The target is chorismate mutase from Thermotogae.

Target sequence: MKAIRGATSIEKDCQEEIRDSVIELMEEIFSRNEITELHSVIFTVTNDITSYNPATAFRKVFNQSDVALLCLYEASFENSPGGIIRVLLHCESETKNFVYLRRAKNLRPDKVQAGDSKA

Starting minibinder sequence: SLNELEKRLLLEYFLMLGAQLGPGEELPVKVQLESPETGEIVIVPIVVTRSAKIARKAAKKVVKEADKFPGPVDIFLRPS

Folding the sequences together gives this model.
């Protein structure tokens, strides 16, 4: 079992932008990882995201009937930007490639500058 | 209704939130349940504290409300 992390951002708290950002993020995660079985998908959102559940967006597009889905809120203890959607996958996978898109690229815990020559 | 992994994750999340609180602190949480099949939405207000007993009670309340939905239920835990 592996834990795969990702994050993205939105600029406007609306259904369309939340859906589009979640689809973009999850498609990139699935393209960069060889996931053979997905057990859970846990979203967290910053407190300014209230209009639409990222887990619902995921369920409607990816139709994963046996996957545990939750959306939680992000604690406000850190100096973090608003409009952030994070995801944590628990899965069976050959790879463990984390994905950070849009403004969330500034949130990569293991990379503080551009240094990935494979990109 | 929720599957068994969702029930376990919900409880673990409430326990984790409670563990971050000081003695006597309360964290109100609104749990949004939505049927992806019908679009029906129910808001379940709960409170989390350092007490594991209260976390288990809150999780059971959410599960009871989710059991009223015949199909799958999407959960959105929102700050109050």
């Amino acid at each position: 079992m592996k834990a795969i992390r990702g994050a993205t951002s939105i600029e406007k708290d609306c259904q369309e932008e939340i859906r589009d950002s979640v689809i973009e993020l999850m498609e990139e995660i699935f393209s960069r990882n060889e996931i053979t079985e997905l057990h859970s998908v846990i979203f967290t959102v910053t407190n300014d995201i209230t209009s639409y559940n990222p887990a619902t967006a995921f369920r409607k597009v990816f139709n994963q009937s046996d996957v545990a889905l939750l959306c939680l809120y992000e604690a406000s203890f850190e100096n973090s930007p608003g409009g952030i959607i994070r995801v944590l996958l628990h899965c069976e996978s050959e790879t463990k490639n984390f994905v950070y898109l849009r403004r969330a690229k500034n949130l990569r815990p293991d990379k503080v500058q551009a240094g990935d020559s494979k990109a | 209704s929720l599957n068994e992994l969702e029930k376990r994750l919900l409880l673990e999340y409430f326990l984790m939130l409670g563990a971050q609180l000081g003695p006597g602190e309360e964290l109100p949480v609104k749990v949004q349940l939505e049927s992806p099949e019908t679009g029906e939405i129910v808001i379940v207000p709960i409170v989390v504290t350092r007490s594991a007993k209260i976390a288990r009670k809150a999780a059971k309340k959410v599960v009871k409300e989710a059991d009223k939905f015949p199909g799958p239920v999407d959960i959105f835990l929102r700050p109050s």

Every structure and binding effect described here is predicted by computation rather than measured.

Problem 1. Each step edits the parent sequence, meaning the best binder so far. In the binder's first helix, E6 rests against target A68 and hydrogen-bonds to the target's L69 backbone. Is the E6N variant predicted to be the better binder?

Solution. No, predicted worse, so the starting design remains the parent sequence. The variant has no reliable placement on the target. Asparagine may be too short to preserve glutamate's contacts.

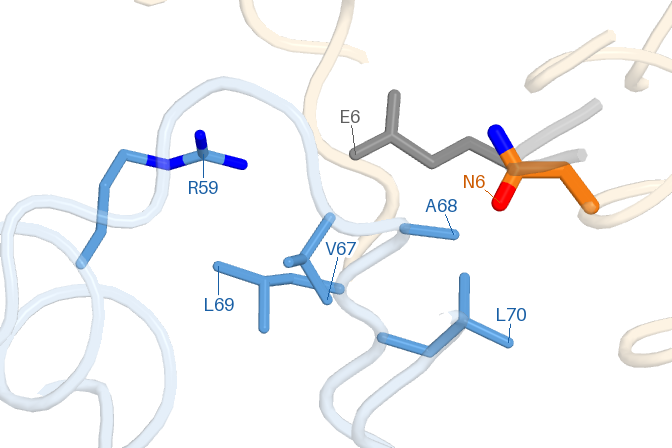
E6N is shown near target R59 and V67 to L70, with the old side chain gray, the new one orange and target residues blue. Throughout, dashed lines are the polar contacts of just the one model drawn; the text counts only contacts that most of the models share.

Problem 2. In the binder's third strand, I75 touches target L70, and its backbone hydrogen-bonds to target N53 and C71. How would I75Y affect complex formation?

Solution. Complex formation is predicted to be disfavoured. No dependable bound structure emerges, but tyrosine's shape or polar hydroxyl may suit this hydrophobic spot poorly.

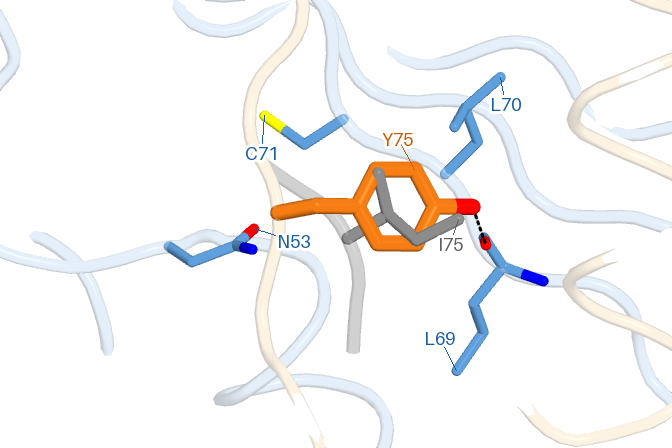
I75Y is shown with target N53, L69, L70 and C71.

Problem 3. Binder L27, in the first strand, has no consistent target contact, while third-strand R78 hydrogen-bonds to the target's T50 backbone. Assume L27W+R78S were introduced. Is binding predicted to drop?

Solution. Yes, predicted to drop, with the binding geometry uncertain. Serine probably cannot reach target T50, though either edit could be responsible.

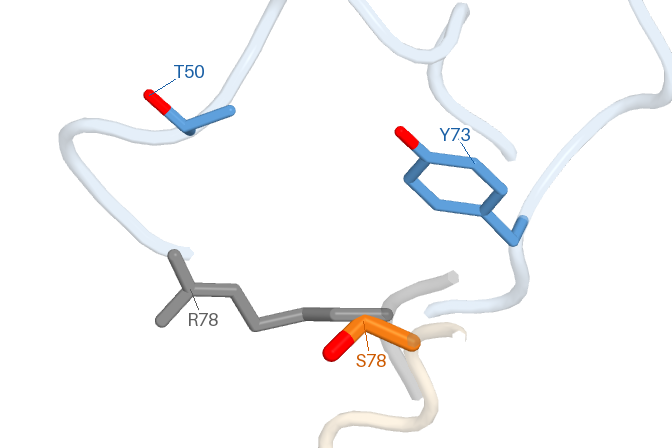
R78S is shown with target T50 and Y73.

Problem 4. Binder P79, at the end of the third strand, leans on target Y73. Could P79L weaken the interaction?

Solution. Unlikely; it is expected to stay similar, and the edit is not kept. Leucine also meets target Y73, suggesting that this contact does not require proline's ring.

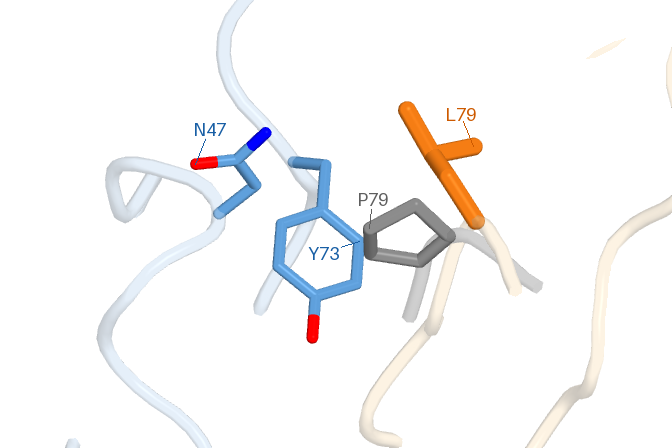
P79L is shown with target N47 and Y73.

Problem 5. Binder loop residue S51 has no regular target partner, while P79 meets target Y73. With S51D+P79L, is binding tightened or loosened?

Solution. Loosened, by the look of the prediction, which settles on no clear complex. Since P79L alone is tolerated, suspicion falls on S51D or the combination. The contacts do not explain why.

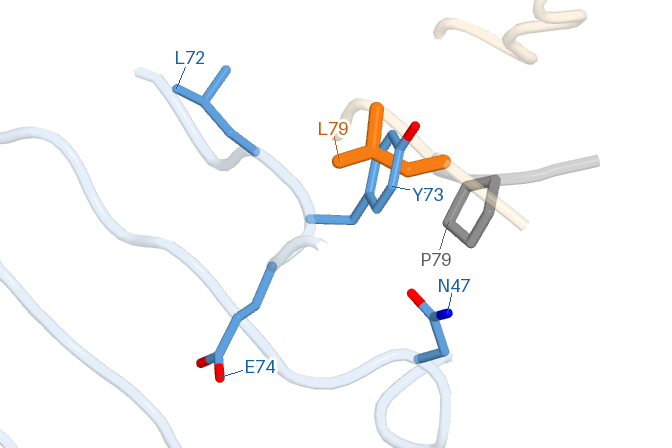
P79L is shown near target N47, L72, Y73 and E74, with the variant overlaid on the earlier design's pose.

Problem 6. In the binder's first strand, E34 only grazes target T56. Is the E34I variant predicted to be the better binder?

Solution. No, predicted worse, and its placement is unreliable. So faint a contact hardly accounts for this; losing a surface charge might matter.

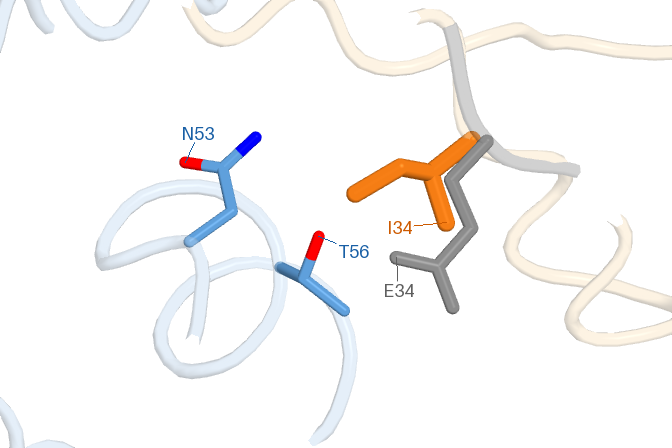
E34I is overlaid on the earlier design's pose beside target N53 and T56.

Problem 7. Binder E6 contacts target A68 and L69, while binder I75 contacts target N53, L70 and C71. What would E6I+I75W do to complex formation?

Solution. It is predicted to leave complex formation about the same, so neither edit is kept. Binder I6 loses the hydrogen bond but touches target A68 and L70. Binder W75 retains the old contacts and adds a backbone hydrogen bond with target L69, while binder L5 loses target H39. Gains may offset losses, and bulk alone seems not to explain the I75Y result.

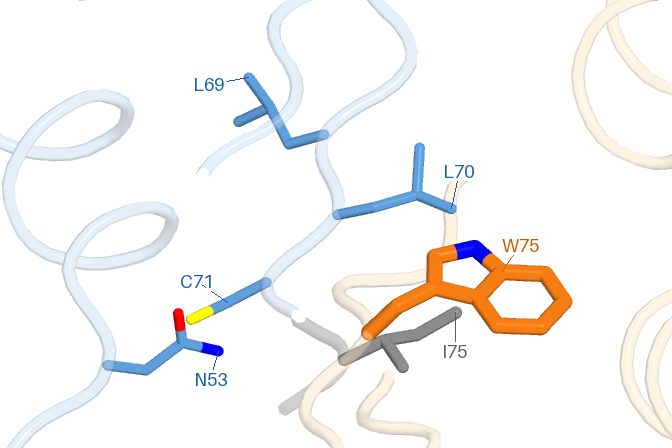
I75W is shown with target N53, L69, L70 and C71.

Problem 8. Binder loop residue V73 brushes target R59, and binder R78 bonds to the target's T50 backbone. Assuming V73W+R78P is introduced, is binding predicted to drop?

Solution. Yes, predicted to drop, leaving no trustworthy bound arrangement. Proline removes arginine's hydrogen-bonding group and may distort the strand, but its effect cannot be separated from that of V73W.

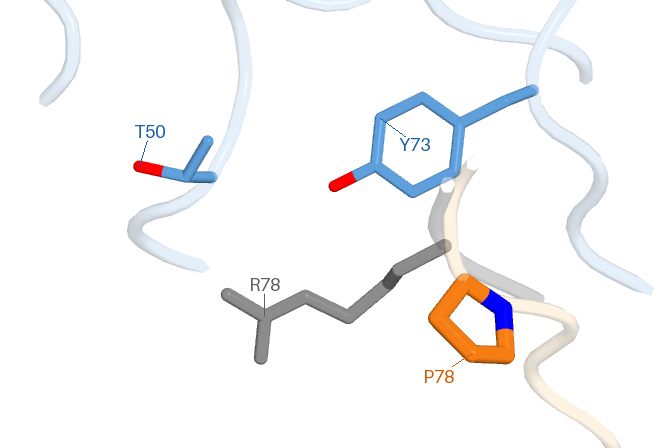
R78P is shown with target T50 and Y73.

Problem 9. Binder P70 lies in a loop without lasting target contact. Could P70D weaken the interaction?

Solution. Unlikely; the computed interaction stays similar, and the parent sequence is unchanged. Aspartate finds no lasting partner either, which probably explains the tolerance.

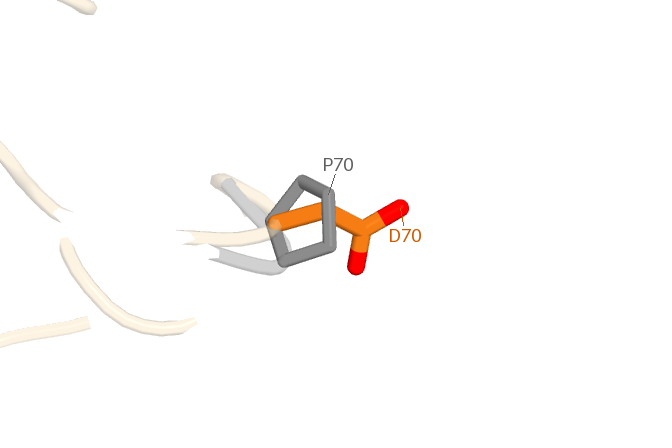
P70D is shown, with no target residue near enough to draw.

Problem 10. Binder R78 and P79 contact target T50 and Y73, respectively. With R78P+P79D, is binding tightened or loosened?

Solution. Loosened, according to the prediction, and the new contacts are uncertain. Proline may disturb the strand, and charged aspartate may be a poor partner for an aromatic face. Neither effect is isolated.

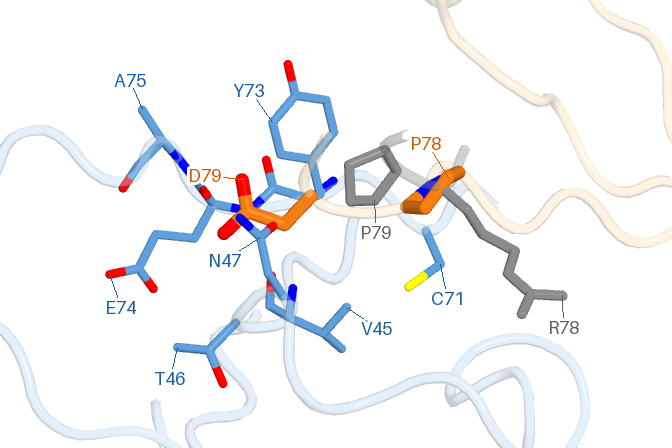
R78P+P79D is overlaid on the earlier design's pose near target V45, N47, C71 and Y73.

Problem 11. First-helix binder residue L9 nestles against target I42 and L70, and binder P79 against target Y73. Is the L9W+P79M variant predicted to bind better?

Solution. No, predicted worse, without a convincing docked structure. Because binder position 79 tolerates leucine, crowding by tryptophan seems the likelier cause, although methionine is not tested alone.

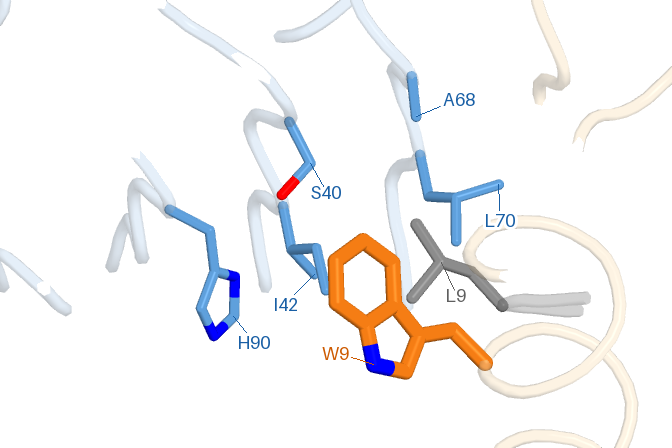
L9W is shown with target S40, I42, A68, L70 and H90.

Problem 12. Binder E6 lies against target A68 and bonds to the target's L69 backbone. How would E6L affect complex formation?

Solution. Complex formation is predicted to be disfavoured, with no well-defined binding mode. Leucine cannot make the side-chain hydrogen bond. Isoleucine cannot either, but in step 7 the accompanying I75W may compensate.

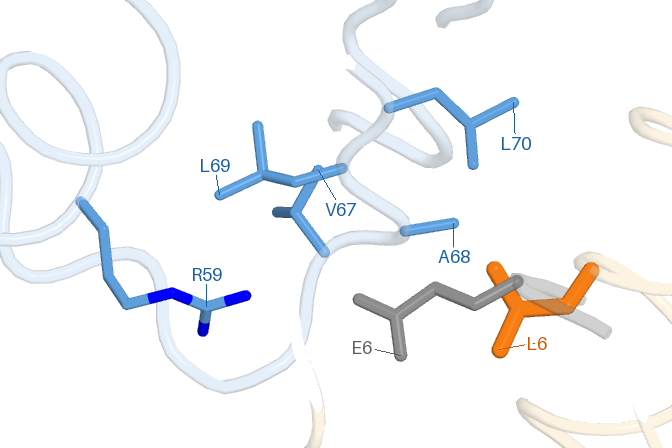
E6L is shown with target R59 and V67 to L70.

Problem 13. Third-strand binder residue D74 sits against target T56 and R59, hydrogen-bonding to the former and forming a salt bridge with the latter. Assume D74G were introduced. Is binding predicted to drop?

Solution. Yes, predicted to drop, and the binder cannot be placed with confidence. Glycine has no side chain for either interaction, and its flexibility may also unsettle the strand.

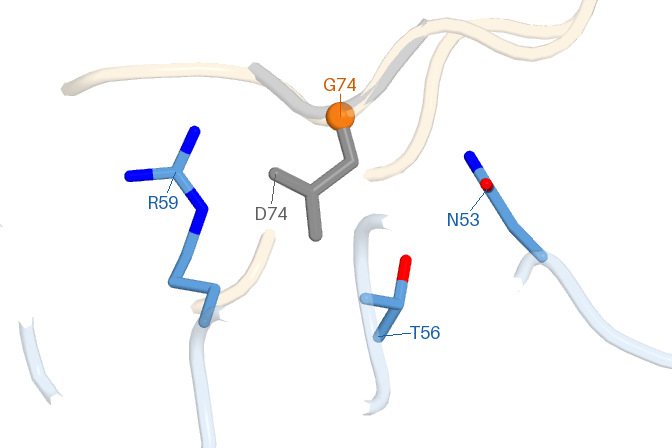
D74G is overlaid on the earlier design's pose beside target N53, T56 and R59.

Problem 14. Third-strand binder residue F76 contacts target V45, N53 and C71. Could F76W weaken the interaction?

Solution. Unlikely; it is predicted to strengthen it greatly, and F76W enters the parent sequence. Tryptophan keeps those contacts and also reaches target I49, T50 and Y52. Its larger ring system probably fills space beside this target loop that phenylalanine leaves open.

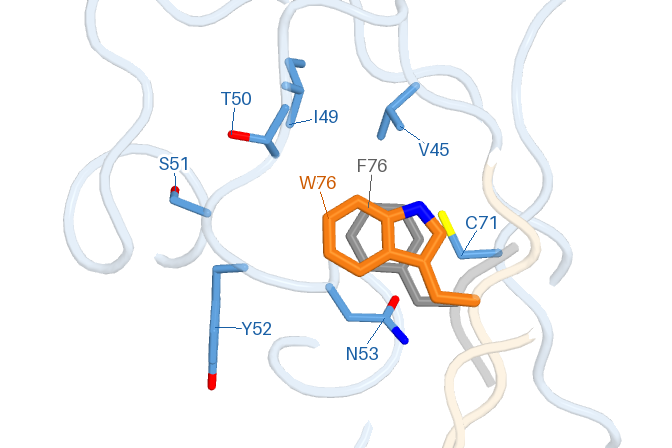
F76W is shown with target V45, I49 to N53 and C71.

Problem 15. Binder E6 engages target A68 and L69, and binder D74 engages target T56 and R59. With E6D+D74Y, is binding tightened or loosened?

Solution. Greatly loosened in the prediction, relative to the new parent sequence. No credible complex emerges. Aspartate shortens the reach at position 6, and tyrosine cannot form the salt bridge, so both may contribute.

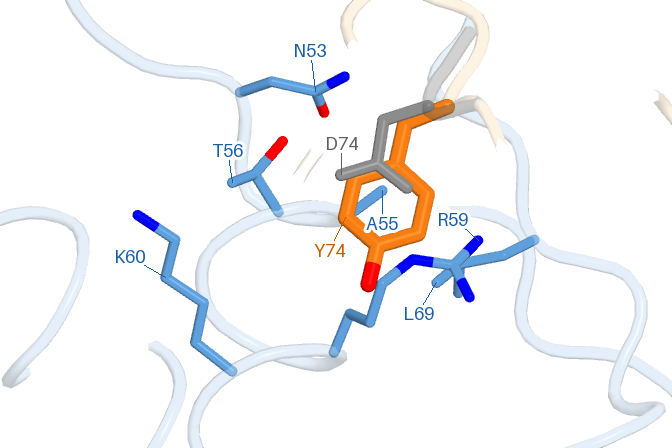
D74Y is overlaid on the earlier design's pose near target N53, T56, R59 and K60.

Problem 16. First-helix binder residue Y13 rests on target L72, while binder D74 pairs with target T56 and R59. Is Y13D+D74E predicted to give the better binder?

Solution. No, predicted far worse, with the bound orientation in doubt. Y13D puts a charge beside a hydrophobic residue, while D74E keeps its charge but may misplace it. Either could be costly.

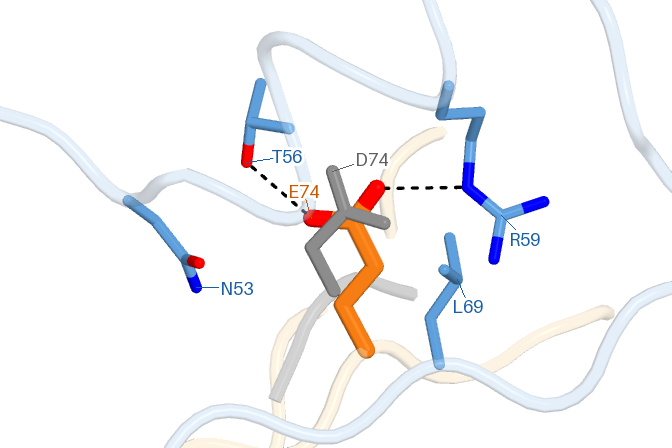
D74E is shown with target N53, T56, R59 and L69.

Problem 17. First-helix binder residue L5 touches target H39 and A68, and binder I75 contacts target N53, L70 and C71. What would L5I+I75K do to complex formation?

Solution. Complex formation is predicted to be strongly disfavoured. Binder I5 retains only target A68. Binder K75 keeps target L70 and C71 but trades the N53 hydrogen bond for one to the L69 backbone, and binder R78 loses target T50. These losses, or lysine's charge in hydrophobic surroundings, may be responsible.

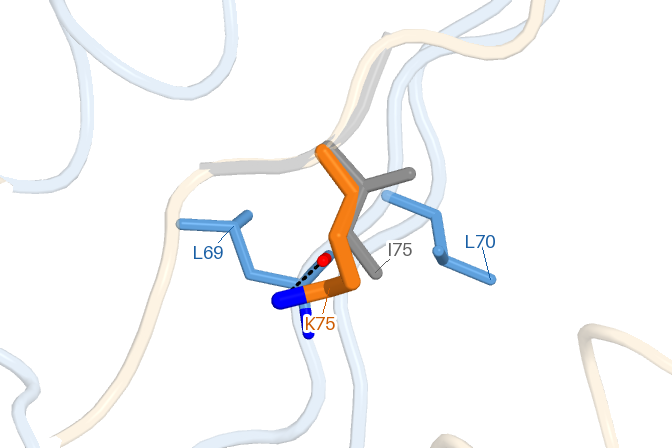
I75K is shown with target L69 and L70.

Problem 18. Third-strand binder residues I75 and L77 lie against target L70 and L72, respectively, while their backbones bond to target N53, C71 and Y73. Assume I75V+L77V were introduced. Is binding predicted to drop?

Solution. No, it is predicted to rise, and both edits are kept. The valines preserve those contacts, while target L70 now touches binder E6 instead of L9. Contacts alone do not explain the gain. Valine's preference for strands may steady the pairing, but neither edit can be credited separately.

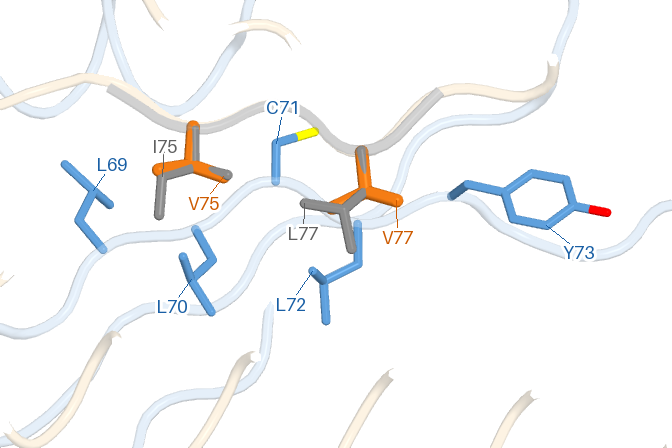
I75V+L77V is shown with target L69 to Y73.

The best design overall carries I75V+F76W+L77V and is predicted to bind far better than the start, with a confidently modelled interface.

Final sequence: SLNELEKRLLLEYFLMLGAQLGPGEELPVKVQLESPETGEIVIVPIVVTRSAKIARKAAKKVVKEADKFPGPVDVWVRPS

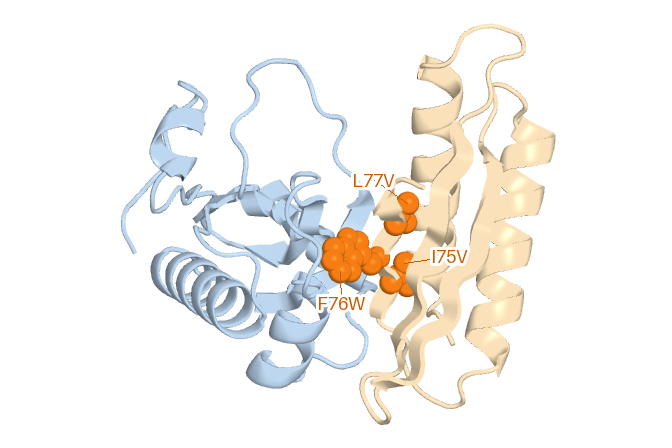
The final complex shows the target in pale blue and the binder in pale orange, with the I75V+F76W+L77V side chains as orange spheres.

Against this target, the predictions favour a binder strand whose backbone pairs with target C71 and Y73. The clearest preference is for tryptophan at binder position 76, reaching the target loop from I49 to N53. Flanking valines at 75 and 77, tested together, suit target L70 and L72.

Around that core, the favoured design keeps acidic D74 for target T56 and R59, long hydrogen-bonding side chains at E6 and R78 for the target's L69 and T50 backbones, and a nonpolar residue at 79 for target Y73. Binder L5, L9 and Y13 add hydrophobic contact with target A68, I42 and L72, though none is tested alone.

The predictions argue against removing the binder's D74 side chain, replacing E6 alone with asparagine or leucine, and placing tyrosine at 75 or isoleucine at 34. With less certainty, since the edits come in pairs, they also discourage tryptophan at 9, aspartate at 13 or 51, lysine at 75 and proline at 78.